# Designing a minibinder against a cyanobacterial MSMEG_0570 family protein

The target was an MSMEG_0570 family protein from Cyanobacteriota: MPEIKFLIEWPDGSRQTCYSPSLVVKKYFTPGEEYDLEDFLNRSETALQTASDRFFEAYGFSCSRAWGQFQDIKTQAAQYKNLDNPKVRFLQFQEAQN

The starting design was an 89-residue minibinder: SLLRRAIRREIRRTKRELRKLARRAARYNPEARRIAREANRKLRKLNRMARGMSRRQQRNLLRMLKLIRRMAQKGTDIAFIASILRAAV

A model of the two together, with the target as the first chain:
């Protein structure tokens, strides 16, 4: 179950490539779908925590990168919290190189 | 400490096995040596990070390192091994 990346679009049109140590994040997002900012944050937290738990179960050592990714998402999201009805669009998953 | 020394020793062993794996994989994967260099950089970073880890974290790290060394010895895809190390750092 290797890592996966995913591309999102913030309310201002900017894009971010995000990381997960597990494919389990596919269960939390549908490509092409928009999410309310709060919903996106909740989904991201749950998805990345679940991915981190699976990494620990497999390798016995913590995945610090998953936590870092969620903190980065949370930090970026703060810029948009005062917008009227902010939405995040999930664009696509980016699996293994090529 | 004994645990810290065991971690350093295991990192040396794992780096050797990754170099061997990359040499074999280079025949069909032109990125194999680059991937091994990345993985070895992550191993060096884990070694530095170990100084600040609790005993439990150090035992966990050593367990993961032994698993990775065995994976390399068995010919596991080097890109997969690198992904584990990227997640740990």
């Amino acid at each position: 179950m290797p890592e996966i990346k995913f591309l999102i679009e913030w309310p201002d049109g900017s894009r971010q490539t995000c990381y997960s140590p597990s494919l389990v994040v596919k269960k939390y997002f549908t490509p092409g779908e928009e999410y309310d900012l709060e919903d996106f944050l909740n989904r991201s937290e749950t998805a990345l925590q679940t991915a981190s738990d699976r990494f620990f179960e497999a390798y016995g050592f913590s995945c610090s990168r998953a936590w870092g990714q969620f903190q980065d998402i949370k930090t970026q999201a703060a810029q948009y919290k005062n917008l009227d009805n902010p939405k995040v669009r999930f664009l696509q998953f980016q699996e293994a190189q090529n | 400490s004994l645990l810290r020394r065991a971690i350093r020793r295991e990192i040396r062993r794992t780096k050797r096995e990754l170099r061997k794996l990359a040499r074999r994989a280079a025949r069909y994967n032109p990125e194999a040596r680059r991937i091994a260099r990345e993985a070895n950089r992550k191993l060096r970073k884990l070694n530095r990070m170990a100084r600040g880890m609790s005993r439990r974290q150090q035992r966990n790290l050593l367990r993961m390192l032994k698993l990775i060394r065995r994976m390399a010895q068995k010919g596991t895809d080097i890109a997969f091994i690198a992904s584990i190390l990227r997640a740990a750092v």

Every structure and outcome here was predicted by computation, and none was measured.

## The aromatic patch and the loop beside it

We began with Asn60→Leu, in the binder's third helix, where the asparagine only grazed the target's Phe56, Gly60 and Phe61. Predicted affinity decreased, so the starting design remained our reference, the design on which each new trial was built. The leucine did settle against target Phe56, and binder Ala88 gained a backbone hydrogen bond to target Ser64, but binder Met64 lost contact with target Tyr59. That loss may have outweighed the gains.

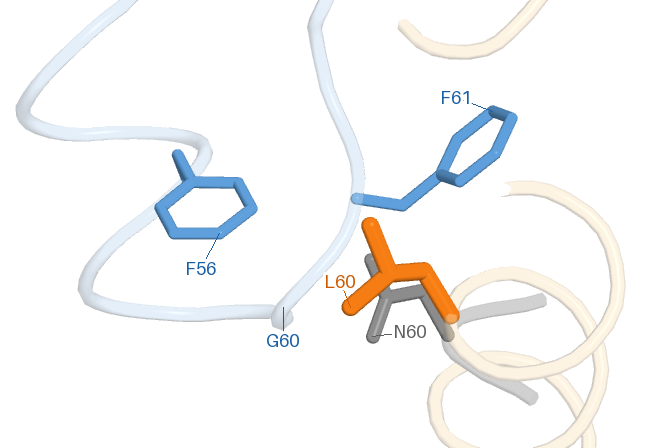
Asn60→Leu beside target Phe56, Gly60 and Phe61, with the old side chain in gray, the new one in orange and target residues in blue. In every panel, a dashed line is a polar contact in that particular model; the text counts only contacts that most of the models share.

The second trial was Met64→Glu + Ala87→Thr. Met64, in helix 3, lay against target Tyr59 and Phe61, while Ala87, in helix 4, touched target Phe55 and shared a backbone hydrogen bond with Ser64. The pair was predicted to weaken binding greatly, and the binder could no longer be placed reliably. A charge among aromatic rings could have been responsible, as could a branched side chain where the two backbones met.

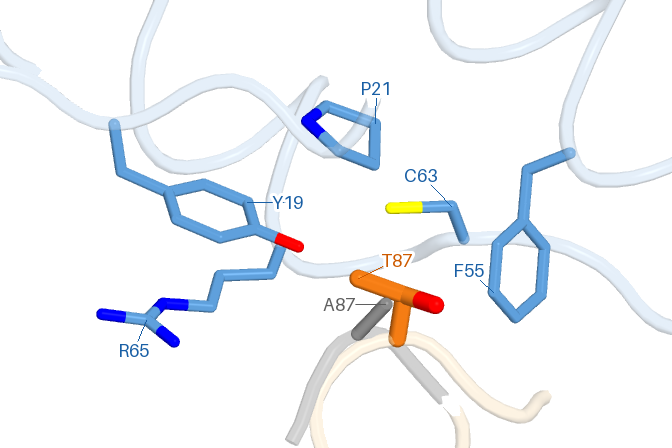
Ala87→Thr, overlaid on the reference pose, with target Tyr19, Pro21, Phe55, Cys63 and Arg65.

Next came Arg86→Met + Val89→Ala. Arg86, in helix 4, formed a salt bridge with target Glu3 but also sat near the positive charge of target Arg65. Val89, the binder's last residue, hydrogen-bonded through its backbone to target Ser64. Predicted affinity decreased sharply, and we kept the reference. With no dependable model of the complex, the loss could not be traced to either mutation.

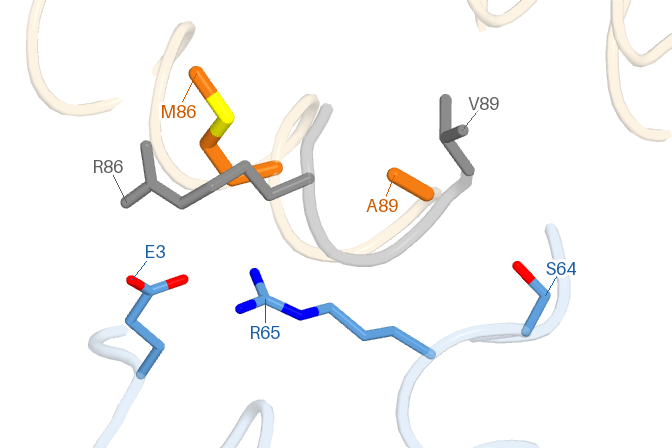
Arg86→Met + Val89→Ala, with target Glu3, Ser64 and Arg65.

## Helix 4 and the target's amino terminus

In the fourth trial, Phe80→Glu replaced a helix 4 ring that rested on the target's Met1 and Pro2. This was predicted to strengthen binding, and it became the reference. The glutamate only brushed Met1, but binder Ser83 gained a hydrogen bond to target Glu3. So the ring was apparently dispensable. A polar residue may have suited this end of the target better, perhaps by letting the helix settle toward Glu3.

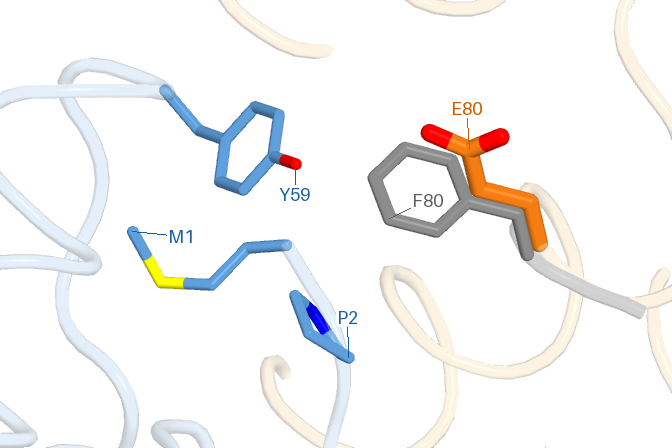
Phe80→Glu, with target Met1, Pro2 and Tyr59.

On that background came Ile84→Phe + Arg86→Tyr + Ala88→Thr, all in helix 4. Ile84 nestled against target Phe55 and Tyr59, Arg86 paired with target Glu3, and Ala88 touched target Phe61 while its backbone bonded to Ser64. The combination was predicted to be severely damaging and gave no trustworthy binding arrangement. Positions 84 and 88 had both grown, so crowding against the target's rings was a plausible cause.

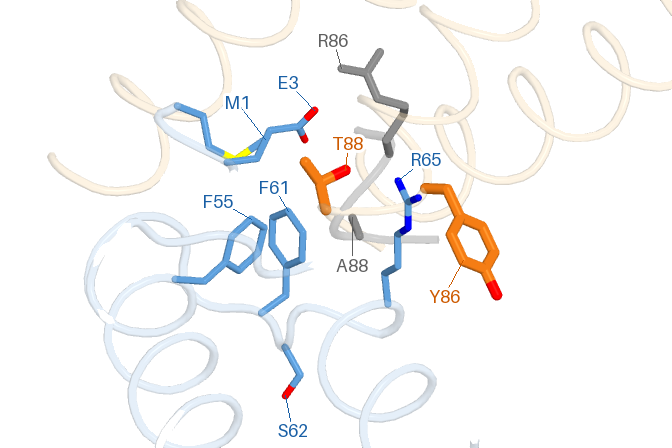
Arg86→Tyr + Ala88→Thr, with target Met1, Glu3, Phe55, Phe61, Ser62 and Arg65.

What did Arg86→Tyr do alone? The sixth trial removed both the arginine's salt bridge to target Glu3 and its charge near target Arg65. Predicted affinity was essentially unchanged, and the reference kept arginine. The tyrosine lay against target Tyr19 and Arg65 and made a backbone hydrogen bond to Arg65, which may have balanced the missing salt bridge. This suggested that the previous loss had involved position 84, position 88 or both.

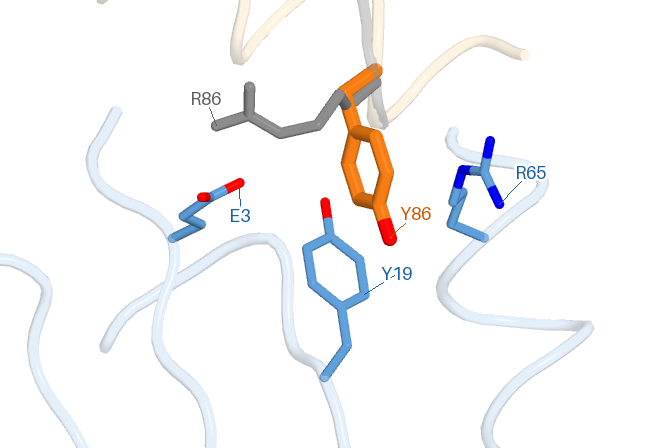
Arg86→Tyr, with target Glu3, Tyr19 and Arg65.

The seventh trial was Leu46→Phe + Ile84→Thr + Ala88→Ser. Leu46, in helix 2, just reached target Phe61; Ile84 met target Phe55 and Tyr59, and Ala88 met Phe61 and Ser64. There was a large decrease in predicted affinity, and the binder's position became uncertain. Hydroxyl groups may have been poor partners for the aromatic surface, although the new ring at 46 could also have interfered.

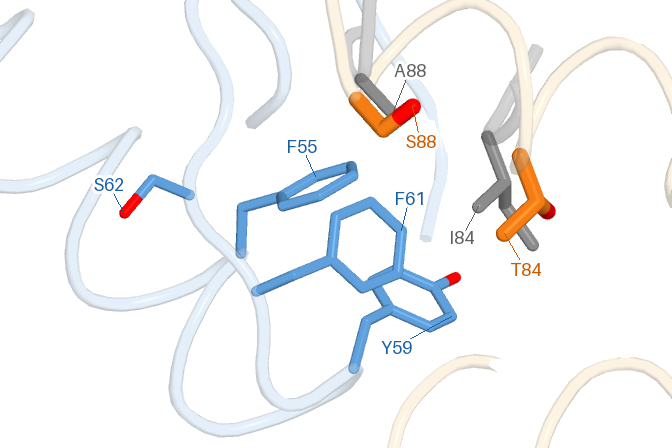
Ile84→Thr + Ala88→Ser, with target Phe55, Tyr59, Phe61 and Ser62.

## Around the target's Phe61 and Tyr59

Gln57→Arg + Ser83→Arg changed two helices at once. Gln57, in helix 3, made glancing contact with target Phe61, and Ser83, in helix 4, hydrogen-bonded to target Glu3. Predicted affinity increased, and both mutations entered the reference. Arg57 now leaned on Phe61 and Arg83 on Glu3, though binder Val89 lost its bond to target Ser64. Arginine's long side chain can cover a ring, and its charge suits an acidic neighbor, so either mutation could have helped.

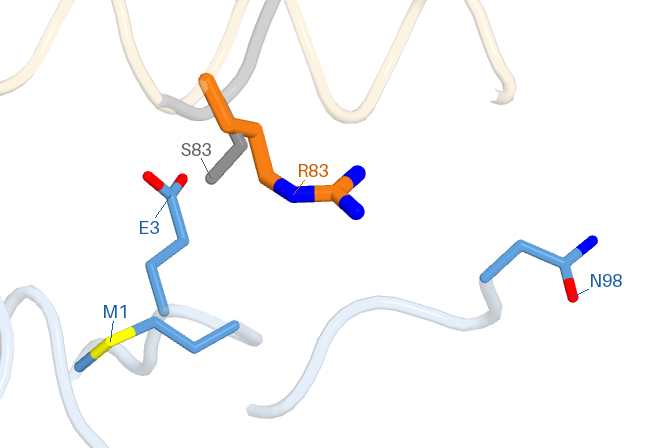
Ser83→Arg, with target Met1, Glu3 and Asn98.

The ninth trial, Met64→Ile, exchanged one hydrophobic residue for another where the methionine spanned target Tyr59 and Phe61. It was predicted to weaken binding markedly, so methionine stayed. The isoleucine kept only Phe61. Binder Met53 and Leu61 came away from that ring, and binder Ile84 moved onto it from target Phe55. Binder Ile35 reached target Asn98, and Val89 regained its bond to target Ser64. The shorter, branched side chain probably could not bridge both rings, and the interface seemed to have shifted as a result.

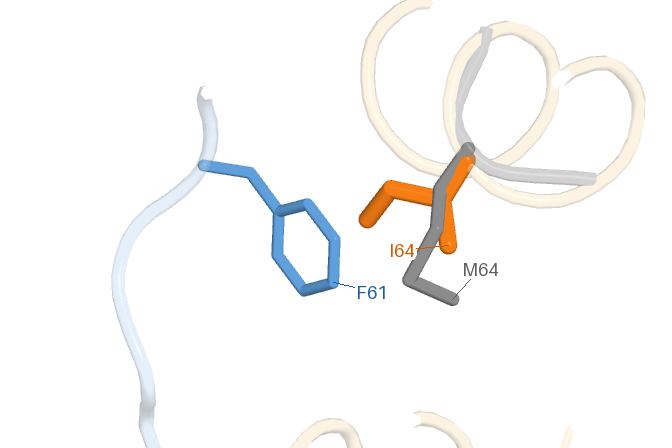
Met64→Ile beside target Phe61, with the earlier binder overlaid on the variant's pose.

Then came Leu61→Tyr + Ala87→Ile. The binder's Leu61, in helix 3, touched the target's Phe61, and Ala87 sat against target Phe55, its backbone bonded to those of Ser64 and Arg65. Predicted affinity decreased steeply, and no convincing complex emerged. Both replacements added bulk, and either might have held the surfaces apart.

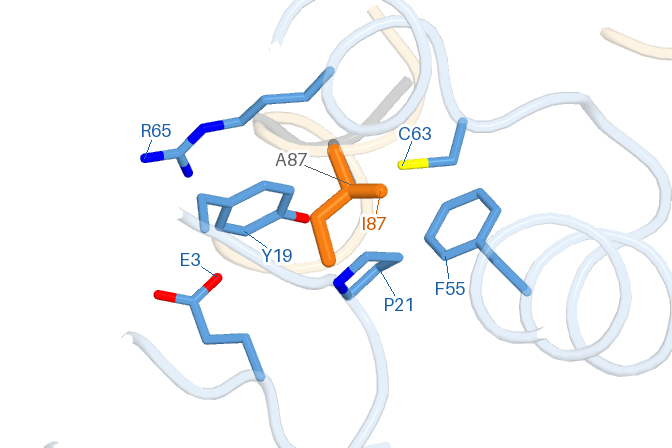
Ala87→Ile, overlaid on the reference pose, with target Glu3, Tyr19, Pro21, Phe55, Cys63 and Arg65.

Leu67→Tyr + Ile84→Gln altered two partners of target Tyr59: Leu67 in helix 3, and Ile84, which also touched target Phe55. This eleventh trial was predicted to be highly damaging, leaving no reliable contacts to inspect. More polar groups may have spoiled the hydrophobic fit around Tyr59. Every replacement of Ile84 had accompanied a large loss, but always alongside other mutations.

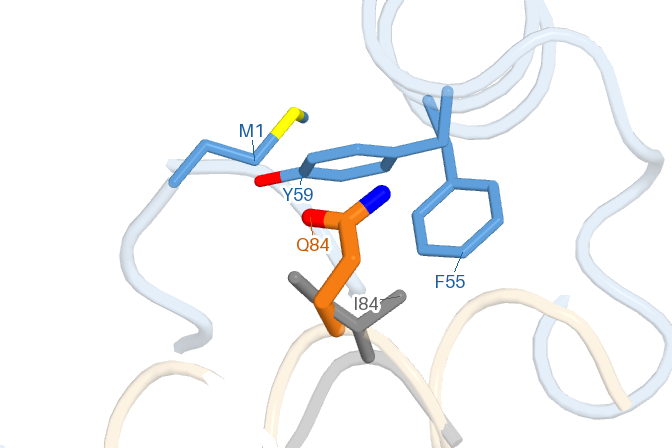
Ile84→Gln, overlaid on the reference pose, with target Met1, Phe55 and Tyr59.

## The helices behind the interface

The twelfth trial was Leu18→Ile, in helix 1, where the leucine had no lasting contact with the target. It was predicted to be tolerated, with no real gain, and was not carried forward. The isoleucine also stayed clear of the target, and presumably served the binder's fold about equally well.

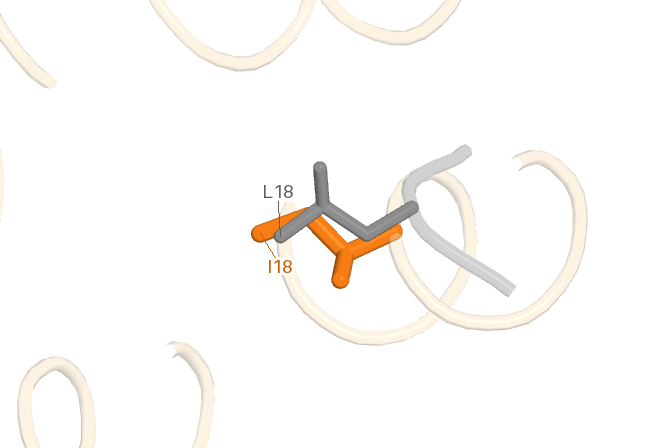
Leu18→Ile, with no target residue near enough to show.

Ala36→Leu enlarged a helix 2 residue that likewise had no regular partner on the target. Predicted affinity stayed about level, and the reference kept alanine. The leucine formed no persistent contact either, which probably explained why its extra size mattered so little.

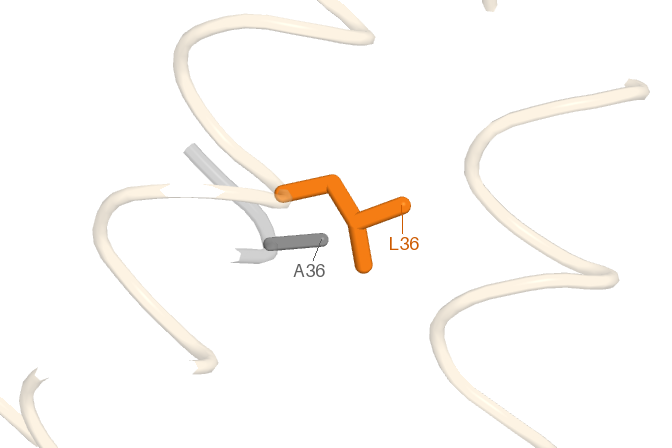
Ala36→Leu, with no target residue within drawing range.

## Helix 3 along the aromatic patch

The fourteenth trial combined Arg57→Phe + Leu61→Ile + Arg83→Leu. Arg57 and Leu61 both lay against target Phe61, and Arg83 against target Glu3. Together the mutations were predicted to weaken binding drastically, and the binder found no well-defined position. Losing the charge beside Glu3, or reshaping the surface around Phe61, might have been the cause.

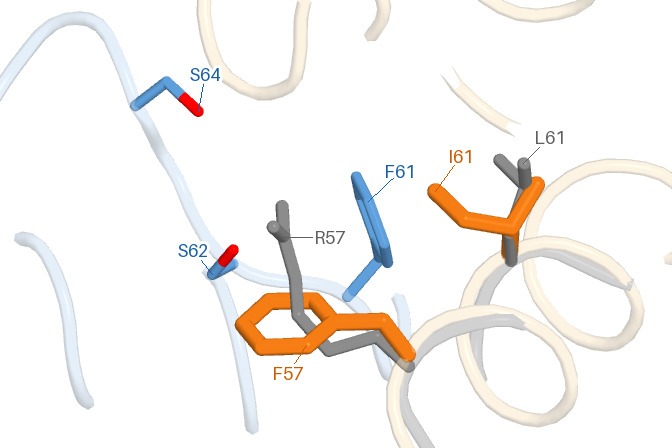
Arg57→Phe + Leu61→Ile, overlaid on the reference pose, with target Phe61, Ser62 and Ser64.

Arg57→Lys + Asn60→Arg + Met64→Phe stayed within helix 3. Arg57 touched target Phe61, Asn60 skimmed target Phe56, Gly60 and Phe61, and Met64 bridged target Tyr59 and Phe61. The set was predicted to be advantageous and became the reference. Lys57 held on to Phe61, Arg60 lay across Phe56 and Phe61, and Phe64 kept both of methionine's partners.

Recall that leucine at 60 and isoleucine at 64 had each broken the contact between binder position 64 and target Tyr59. Here the binder reached Phe56 without paying that price. Broader coverage of the rings was the likely benefit, though no single mutation could be credited.

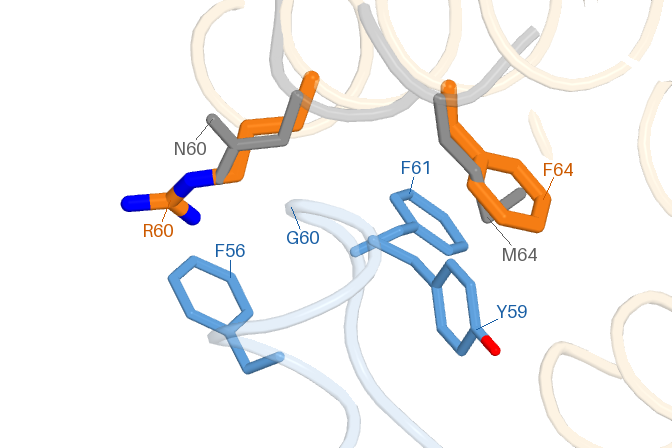
Asn60→Arg + Met64→Phe, with target Phe56, Tyr59, Gly60 and Phe61.

One turn further along, Leu67→Met replaced a residue resting on target Tyr59. There was no appreciable change in predicted affinity, and leucine stayed. The methionine made the same contact, suggesting that either nonpolar side chain could do this job.

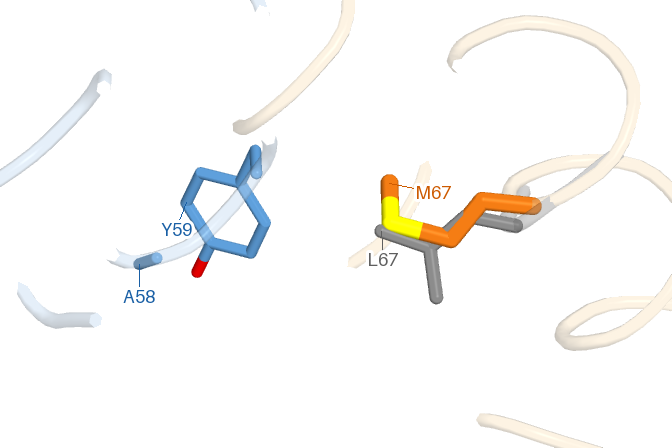
Leu67→Met, with target Ala58 and Tyr59.

## Helix 2 and the tip of helix 4

In the seventeenth trial, Lys42→Asp reversed a charge in helix 2, where the lysine had no stable contact with the target. Predicted affinity increased, and the reference took on the aspartate. Asp42 did not engage the target either. Elsewhere, binder Arg86 lost its salt bridge to target Glu3 and came to rest against target Arg65, with their charges no longer close. The contacts did not clearly explain the gain; easing repulsion within this very positive binder was one possibility.

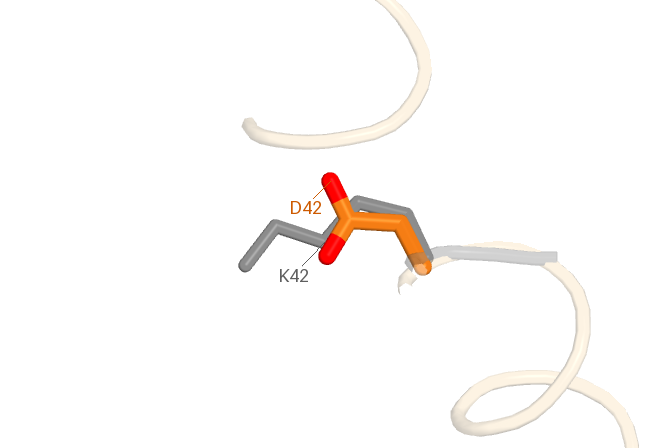
Lys42→Asp, with no target residue close enough to appear.

Ala87→Ser added a hydroxyl where the alanine touched target Phe55 and bonded, backbone to backbone, with Ser64 and Arg65. It was predicted to be very damaging, and alanine stayed. Yet the serine preserved those contacts and added a hydrogen bond to target Tyr19, so the contacts alone did not account for the loss. Perhaps stripping water from a hydroxyl in this tight spot cost more than the new bond returned. A need for a small, nonpolar residue would also fit the earlier trials containing threonine and isoleucine here.

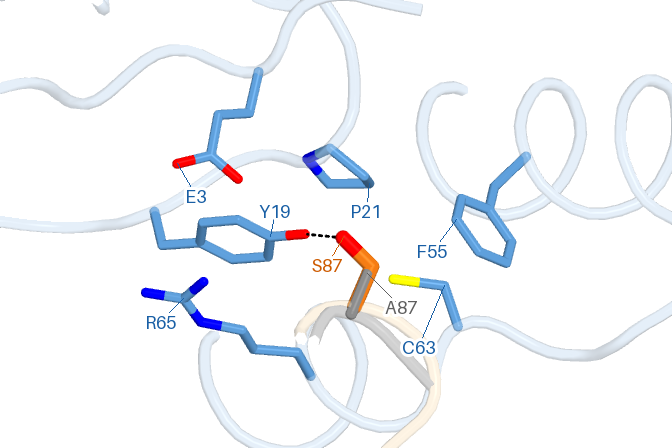
Ala87→Ser, with target Glu3, Tyr19, Pro21, Phe55, Cys63 and Arg65.

## The interface as a whole

The best design was the reference from the seventeenth trial: SLLRRAIRREIRRTKRELRKLARRAARYNPEARRIAREANRDLRKLNRMARGMSRRKQRRLLRFLKLIRRMAQKGTDIAEIARILRAAV

It differed from the start by Lys42→Asp + Gln57→Lys + Asn60→Arg + Met64→Phe + Phe80→Glu + Ser83→Arg. Its predicted affinity was far higher, and its interface was modeled with confidence.

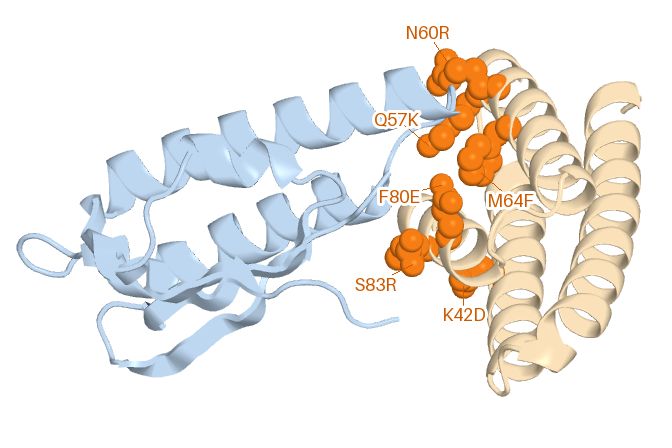
The final complex, with the target in pale blue, the binder in pale orange and side chains that differ from the start as orange spheres.

So what did this target want? The predictions favored broad coverage of its Phe55, Phe56, Tyr59 and Phe61. On the binder, that meant long side chains at 57 and 60, here lysine and arginine, and phenylalanine or methionine at 64 to span two rings. Hydrophobic Met53, Leu61 and Ile84 completed the surface, with leucine or methionine at 67.

Where the binder's backbone met target Ser64 and Arg65, the predictions favored alanine at 87 and, less certainly, at 88. They also preferred glutamate to phenylalanine at binder position 80, and aspartate to lysine at 42. Arginine at 83 appeared to suit target Glu3, while position 86 accepted arginine or tyrosine.

The clearest things to avoid were isoleucine at 64 and serine at 87, each predicted to weaken binding greatly on its own. Bulkier or more polar residues at 84 and 88 were also suspect, although that evidence came only from combined mutations.